The target was a DinB family protein from a Chloroflexota bacterium. The site was mostly helical, with an adjoining loop, and mixed hydrophobic and charged side chains.

Target sequence: MTGTVMAEALAHIYTLNHRNALEAVADLDEDKLRWRPPRSNSVAFNLWHIARWADHFQSILSTMTPTLRERIGATPELWTRAGYAAKWGFPQDGLGTVQTGMGMDEDASAKLALPAKPELLHYVTGAFELADRGVRLVRDDDLTQPAELDADRVPWLSSPTQYGTVGIWIATGIRHEARHLGMIEALKGASGLRGTVTV

Starting nanobody: EVQLVESGGGLVQAGGSLRLSCAASGRTDSIFLMGWFRQAPGKERTFVARIWWRYGFKYYADSVKGRFTISRDNAKNTVYLQMNSLKPEDTAIYYCAATGDVDNPDEYDYWGQGTQVTVSS

Predicted structure:
Amino acid sequence: MTGTVMAEALAHIYTLNHRNALEAVADLDEDKLRWRPPRSNSVAFNLWHIARWADHFQSILSTMTPTLRERIGATPELWTRAGYAAKWGFPQDGLGTVQTGMGMDEDASAKLALPAKPELLHYVTGAFELADRGVRLVRDDDLTQPAELDADRVPWLSSPTQYGTVGIWIATGIRHEARHLGMIEALKGASGLRGTVTV
Amino acid sequence: EVQLVESGGGLVQAGGSLRLSCAASGRTDSIFLMGWFRQAPGKERTFVARIWWRYGFKYYADSVKGRFTISRDNAKNTVYLQMNSLKPEDTAIYYCAATGDVDNPDEYDYWGQGTQVTVSS
């Protein structure tokens, strides 16, 4: 257990986001999943967005350092290698940065034809599983390694070293996914349901 | 390299209950999904229920919702199917299945030998 304490804590928190997201939507029917107030995205959109970021996150993590590539193995995004955009009839353009929904036009996101819950969850649970497999293989001595990133894969970078270390990359993923989980819980409350993980 | 062994099948009257068990051995750390399927005489094998190993998320066929419960005992690497309010149409050989394949989650790689469930009227 020594030498992995911080990495295990990060992996635990990261995996909790995924378990909580699935718990939050477990009892939602298709109407609640797709419901949205004006100028907000649906629960389904936020769930897809979390999964897209987890998939992107794990693909980058899997090749971020020589040690992580050896231990995790290069793991291309499930989204692209399993052809999910094509399966769902999604456009090639206009899905936001790295097709994650980030920066997506609000009218376009409102019209995005996300599939029914079973098909949506095929992707979501697969993306979460790949991300959790990867992060659980991170050790404490990985956390301080430089996270030099390729602008082709991370196009919002202002510099190759923007995230500093592997540990900061993981912390950023935790923060971003938790933010959208909070949006899911808020949407449930706004639609008259009780949140799963609220104060 | 995952082996699955079902148990708990038998004869039961309509309205009764049975609990099926599926003990997993071998490389159980690679499991993504486990589930139950059933095959009535002369029919195709059909999905009953599944559980995601990491998240505990559960999914059921419409025909068994509210009557069947899938669960997992982490200490025993065992999956259960609690079957309540049994009907004659639940009569089938019940199979446990598992996969580690994230890309093809509907294609189960490992199958047990099956256990017979017979529901008499």

Residues are numbered sequentially along each chain, without an antibody numbering scheme. All structures and effects on binding were computed, and none was tested experimentally. Each round altered the template, the best nanobody up to that point.

## Round 1

In F32L+R50Q+Y59W, CDR1's Phe32 had rested on target Thr125, Gly126 and Glu129, while in CDR2 Arg50 had hydrogen-bonded to target His122 and Tyr59 had grazed Pro118. The variant underperformed in silico and was dropped. Gln50 kept the bond and Trp59 met Pro118, but Leu32 left Thr125 and Gly126 for Leu130 and Arg133. Nanobody Arg54 also lost its salt bridge to target Glu129, so several causes were possible.

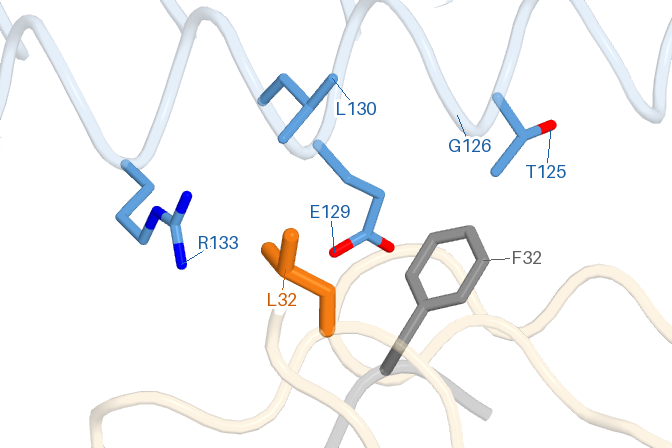
F32L near Thr125, Gly126 and Glu129, with the old side chain gray, the new one orange and target residues blue. The close-ups each come from a single predicted structure, whose polar contacts are dashed; the text goes by what most predictions agree on, which may be fewer bonds.

## Round 2

Y55V replaced a CDR2 tyrosine that lay against target Arg19, Leu22, Phe128 and Glu129, hydrogen-bonding to Asp132 and nearby backbone. This was predicted to weaken binding greatly, and Tyr55 stayed. Valine hardly reached the target, probably because it lacked both the ring's length and its hydroxyl.

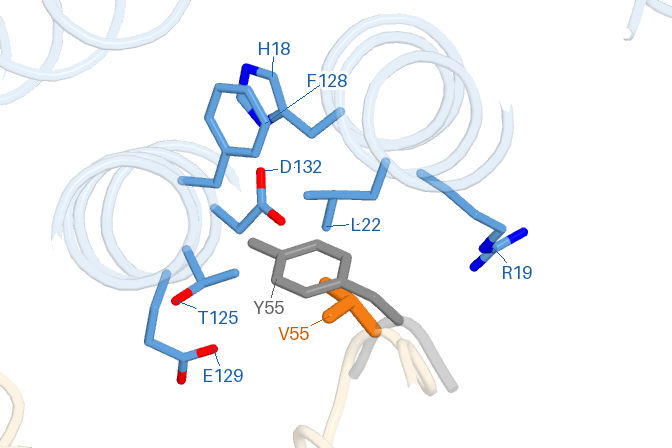
Y55V amid target Arg19, Leu22, Phe128 and Asp132.

## Round 3

Next came F57S+Y59H+P105A. Phe57 in CDR2 had covered target Leu22, Ala26 and Leu121, Tyr59 had brushed Pro118, and CDR3's Pro105 had leaned on His122. The combination was predicted to be neutral, leaving the template unchanged. Ser57 made little contact, but His59 settled on Pro118 and Ala105 added a backbone hydrogen bond to His122, perhaps compensating.

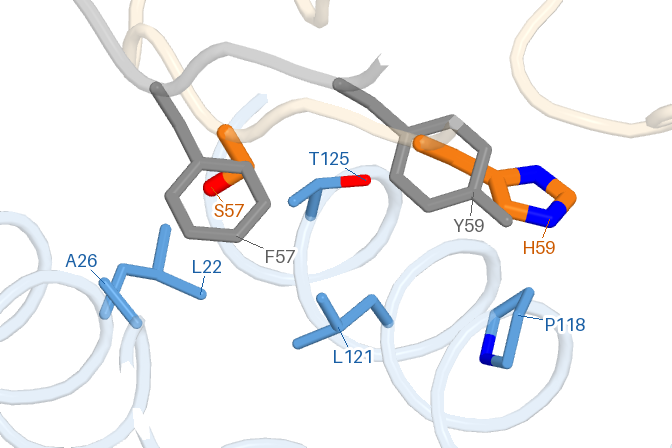
F57S and Y59H beside target Leu22, Ala26, Pro118 and Leu121.

## Round 4

V102F+D103S+P105E reworked CDR3, where Val102 had nestled among target Leu78, Gly126, Glu129 and Leu130, Asp103 had paired with Arg81, and Pro105 had touched His122. It scored below the template and was discarded. Phe102 and Glu105 retained those neighbors and new backbone hydrogen bonds formed. Possibly these did not repay the lost Arg81 salt bridge and the broken bond from nanobody Gly100 to target Arg133.

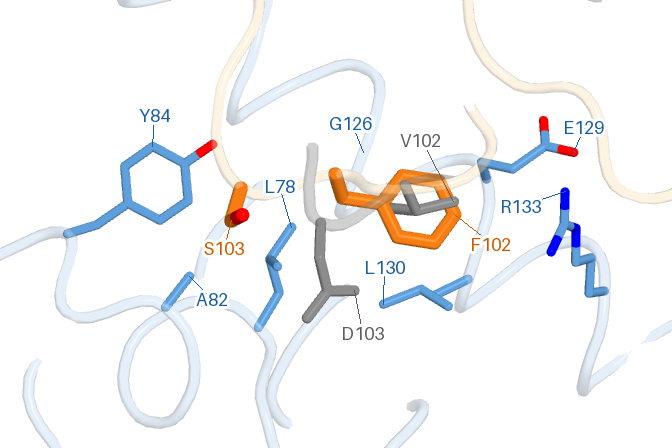
V102F and D103S near target Leu78, Tyr84 and Leu130.

## Round 5

D103Y exchanged the aspartate bridging to target Arg81 for an aromatic residue. Predicted to boost binding, it became the template. Tyr103 lay against target Pro76, Leu78, Arg81 and Leu130 and hydrogen-bonded to the Pro76 backbone. Covering this largely greasy patch was probably worth more than the charge pair.

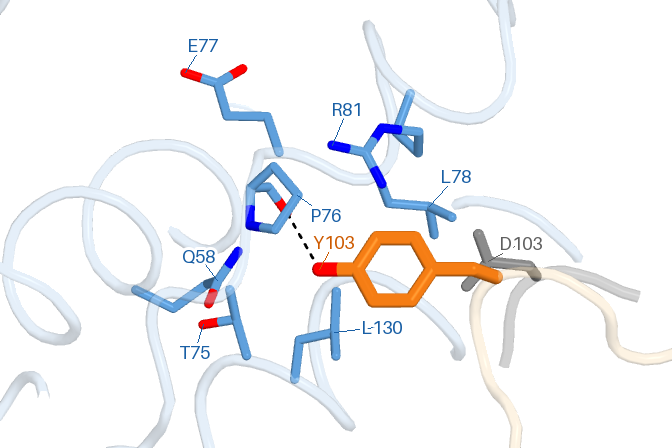
D103Y among target Pro76, Leu78, Arg81 and Leu130.

## Round 6

Y55Q replaced the tyrosine then contacting target Leu22, Thr125 and Phe128 and bonding to Asp132. The change was predicted to be deleterious and was not kept. Glutamine touched Leu22 and hydrogen-bonded to Glu129, but missed Phe128 and Asp132, suggesting that polarity could not substitute for the ring.

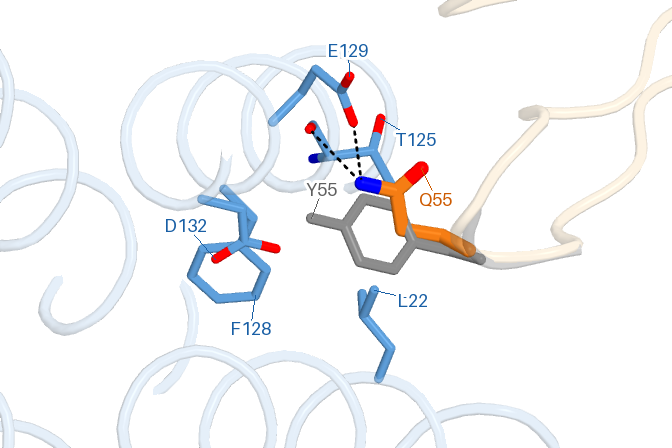
Y55Q with target Leu22, Phe128, Glu129 and Asp132.

## Round 7

F57V+P105G shrank the residues lying on target Leu22, Ala26 and Leu121 and on His122, respectively. The pair outperformed the template in silico and was carried forward. Val57 sat against Leu22 and Thr125, while Gly105 had no stable partner. The contacts did not explain the gain, and neither change could be credited alone.

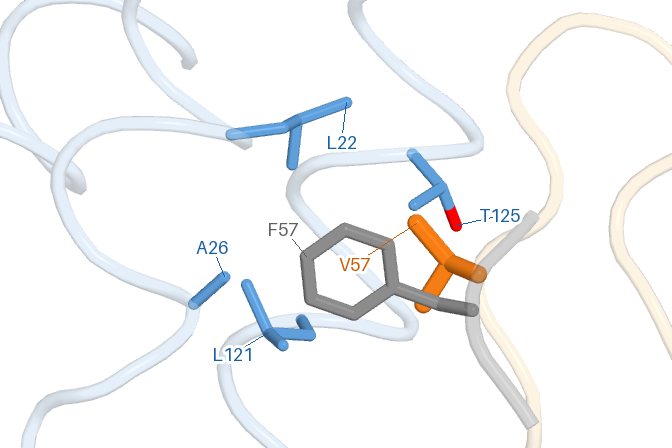
F57V near target Leu22, Ala26, Leu121 and Thr125.

## Round 8

R54D+V102D introduced acidic side chains. CDR2's Arg54 had formed a salt bridge with target Glu129, close to the like-charged Arg133 and Arg136, and Val102 had contacted Leu78 and Leu130. Predicted binding was sharply diminished, so the template stood. The nanobody shifted, and Asp54 paired with Arg133 but faced Glu129's negative charge. Asp102 made almost no contact, plausibly because a carboxylate suited the leucines poorly.

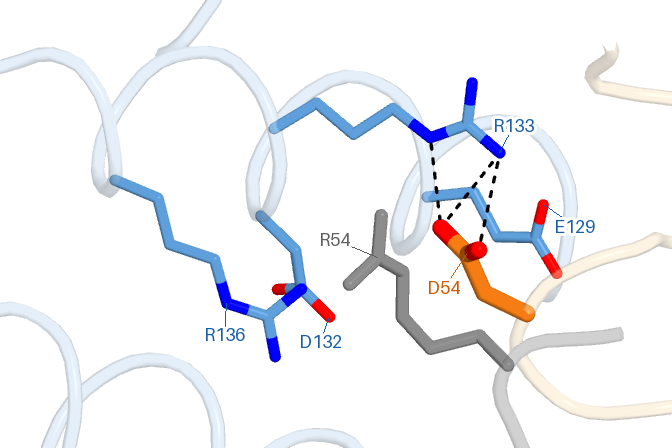
R54D among target Glu129, Asp132, Arg133 and Arg136.

## Round 9

W52R altered a CDR2 tryptophan that spanned target Leu22, Thr125, Phe128 and Glu129 and hydrogen-bonded to the last. It scored far below the template and was set aside. Arg52 bonded to His122 and Thr125 and paired with Glu129, but left Leu22 and Phe128. Nanobody Arg54 lost its own Glu129 bridge and Phe32 lost packing, so the new charge may have disrupted its neighbors.

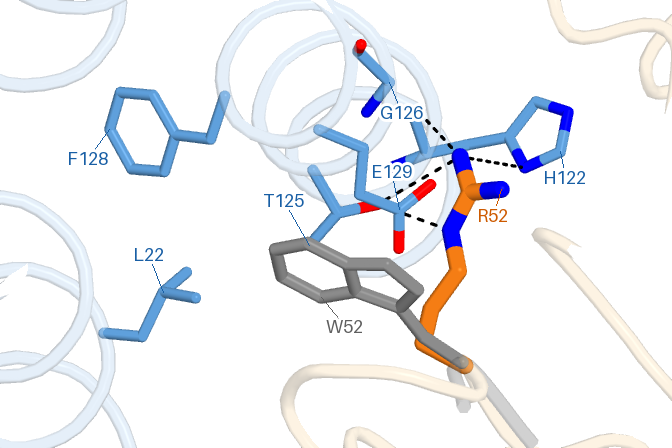
W52R with target Leu22, His122, Thr125 and Glu129.

## Round 10

F32W+L33W+V102A changed Phe32 over target Thr125 and Gly126, Leu33 at the fringe of His122, and Val102 against Leu78 and Leu130. The trio was predicted to weaken binding and went no further. Trp33 reached His122, but Trp32 moved off Thr125 and Gly126 as leucine had, and Ala102 seemed too short for its patch. Backbone bonds from nanobody Ser30 and Gly100 to target Arg133 also vanished.

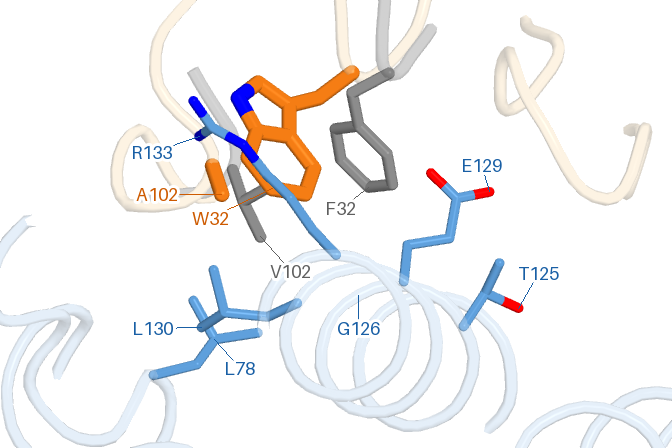
F32W and V102A near target Leu78, Thr125, Gly126 and Leu130.

## Round 11

R54H+Y103Q replaced the arginine paired with target Glu129 and the tyrosine covering Pro76, Leu78, Arg81 and Leu130. This design underperformed badly in silico, and both residues were retained. His54 scarcely met the target, and Gln103 touched only Leu78 and Ala82. Losing the salt bridge, the ring's coverage or both likely mattered.

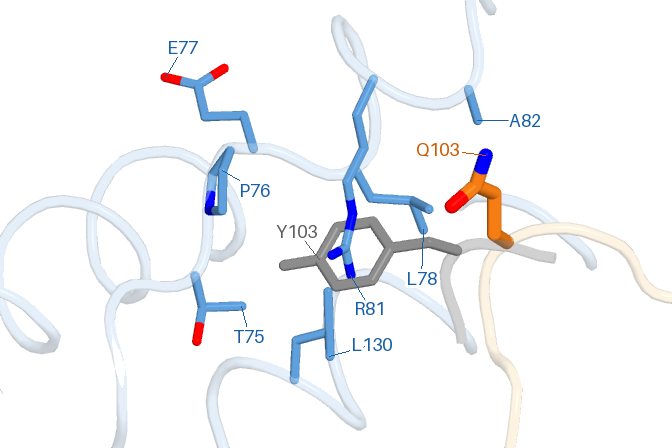
Y103Q beside target Pro76, Leu78, Arg81 and Ala82.

## Round 12

R54K+D106S swapped the Glu129-bound arginine for lysine and trimmed a CDR3 aspartate that skimmed target His122. It was predicted to diminish binding and was not adopted. Lys54 preserved the salt bridge but left Asp132, while Ser106 remained peripheral. Arginine's broad, flat tip may have fitted better, though the changes were not separated.

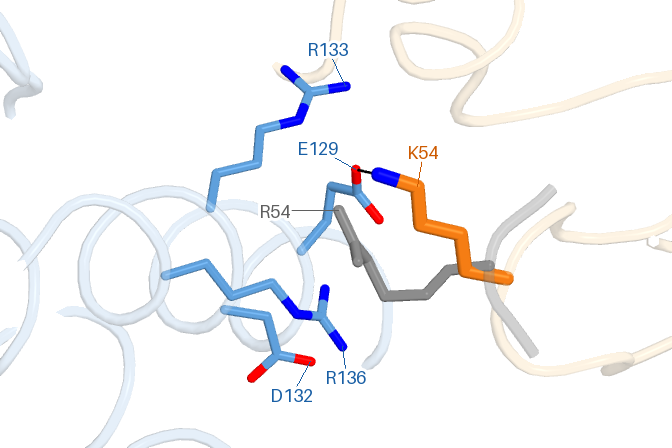
R54K with target Glu129, Asp132, Arg133 and Arg136.

## Round 13

F32L+Y55Q removed the rings resting on target Thr125, Gly126 and Glu129 and on Arg19 and Leu22. The variant scored well below the template, which stayed. Gln55 did bond to Asp132, but Leu32 again left Thr125 and Gly126, and nanobody Arg54 lost its salt bridge. The penalties probably accumulated.

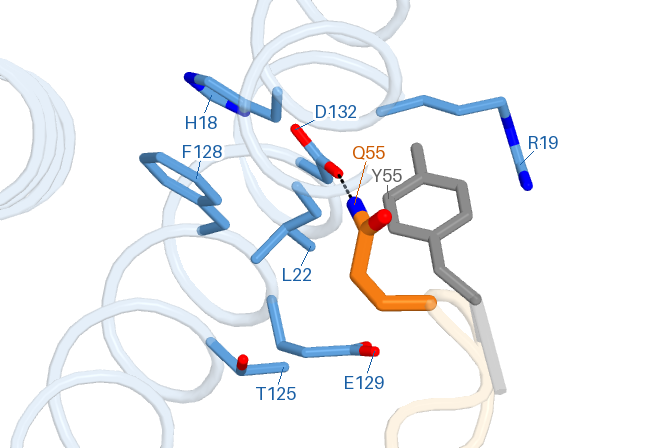
Y55Q near target Arg19, Leu22, Glu129 and Asp132.

## Round 14

F32Y+W52Y+G105P changed Phe32 over target Thr125 and Gly126, Trp52 across Leu22, Phe128 and Glu129, and the contact-free Gly105. Together they were predicted to strengthen binding and formed the new template. Tyr32 kept its footing and hydrogen-bonded to Thr125 and the Gly126 backbone. Tyr52 bonded to His122, Pro105 again rested there, and Arg54 gained a salt bridge to target Asp132. Rings that both packed and bonded likely helped, although no change was isolated.

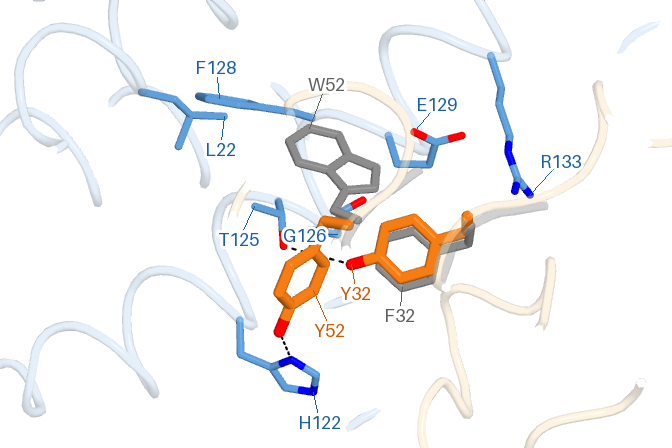
F32Y and W52Y with target His122, Thr125, Gly126 and Glu129.

## Round 15

V102W enlarged the valine sitting on target Gly126, Glu129 and Leu130. It was predicted to be strongly deleterious, and valine remained. Trp102 lost Gly126, and nanobody Tyr32 lost its hold on target Thr125, suggesting that the bulky indole crowded its neighbor.

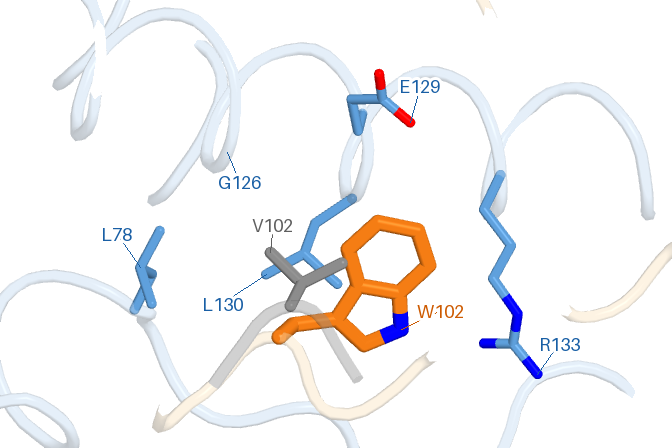
V102W near target Gly126, Glu129 and Leu130.

## What the predictions favor

The best design came from round 14. It carried F32Y+W52Y+F57V+D103Y, with Pro105 restored, and scored far above the starting nanobody, with a confidently modeled interface.

Final nanobody: EVQLVESGGGLVQAGGSLRLSCAASGRTDSIYLMGWFRQAPGKERTFVARIYWRYGVKYYADSVKGRFTISRDNAKNTVYLQMNSLKPEDTAIYYCAATGDVYNPDEYDYWGQGTQVTVSS

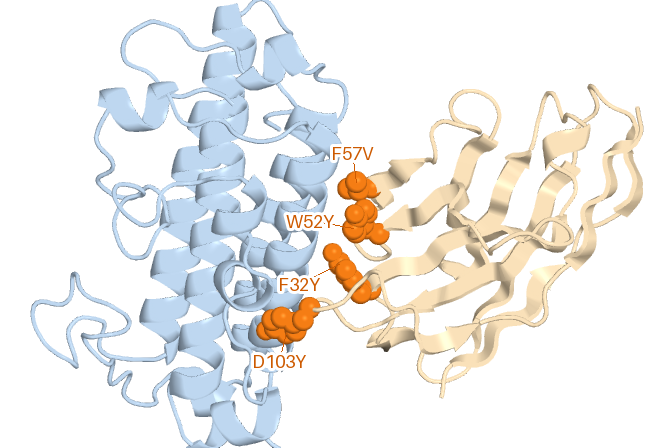
The final complex, with the target pale blue, the nanobody pale orange and side chains differing from the start as orange spheres.

The predictions favor tyrosines that both pack and hydrogen-bond: nanobody position 32 on target Thr125 and Gly126, 52 on His122, 55 between Leu22 and Asp132, and 103 on the Pro76 and Leu78 patch. Single changes supported 55 and 103 most directly. Arginine at 54 suited target Glu129 and Asp132, and compact hydrophobic valines suited 102, against Leu130, and 57, against Leu22. Nanobody Ser30 and Gly100 supplied backbone bonds to target Arg133.

The models argue against removing the ring at 55, placing arginine at 52 or putting tryptophan at 102. Less certainly, because they came in combinations, they disfavor leucine or tryptophan at 32, replacing Arg54, and a tiny or charged residue at 102.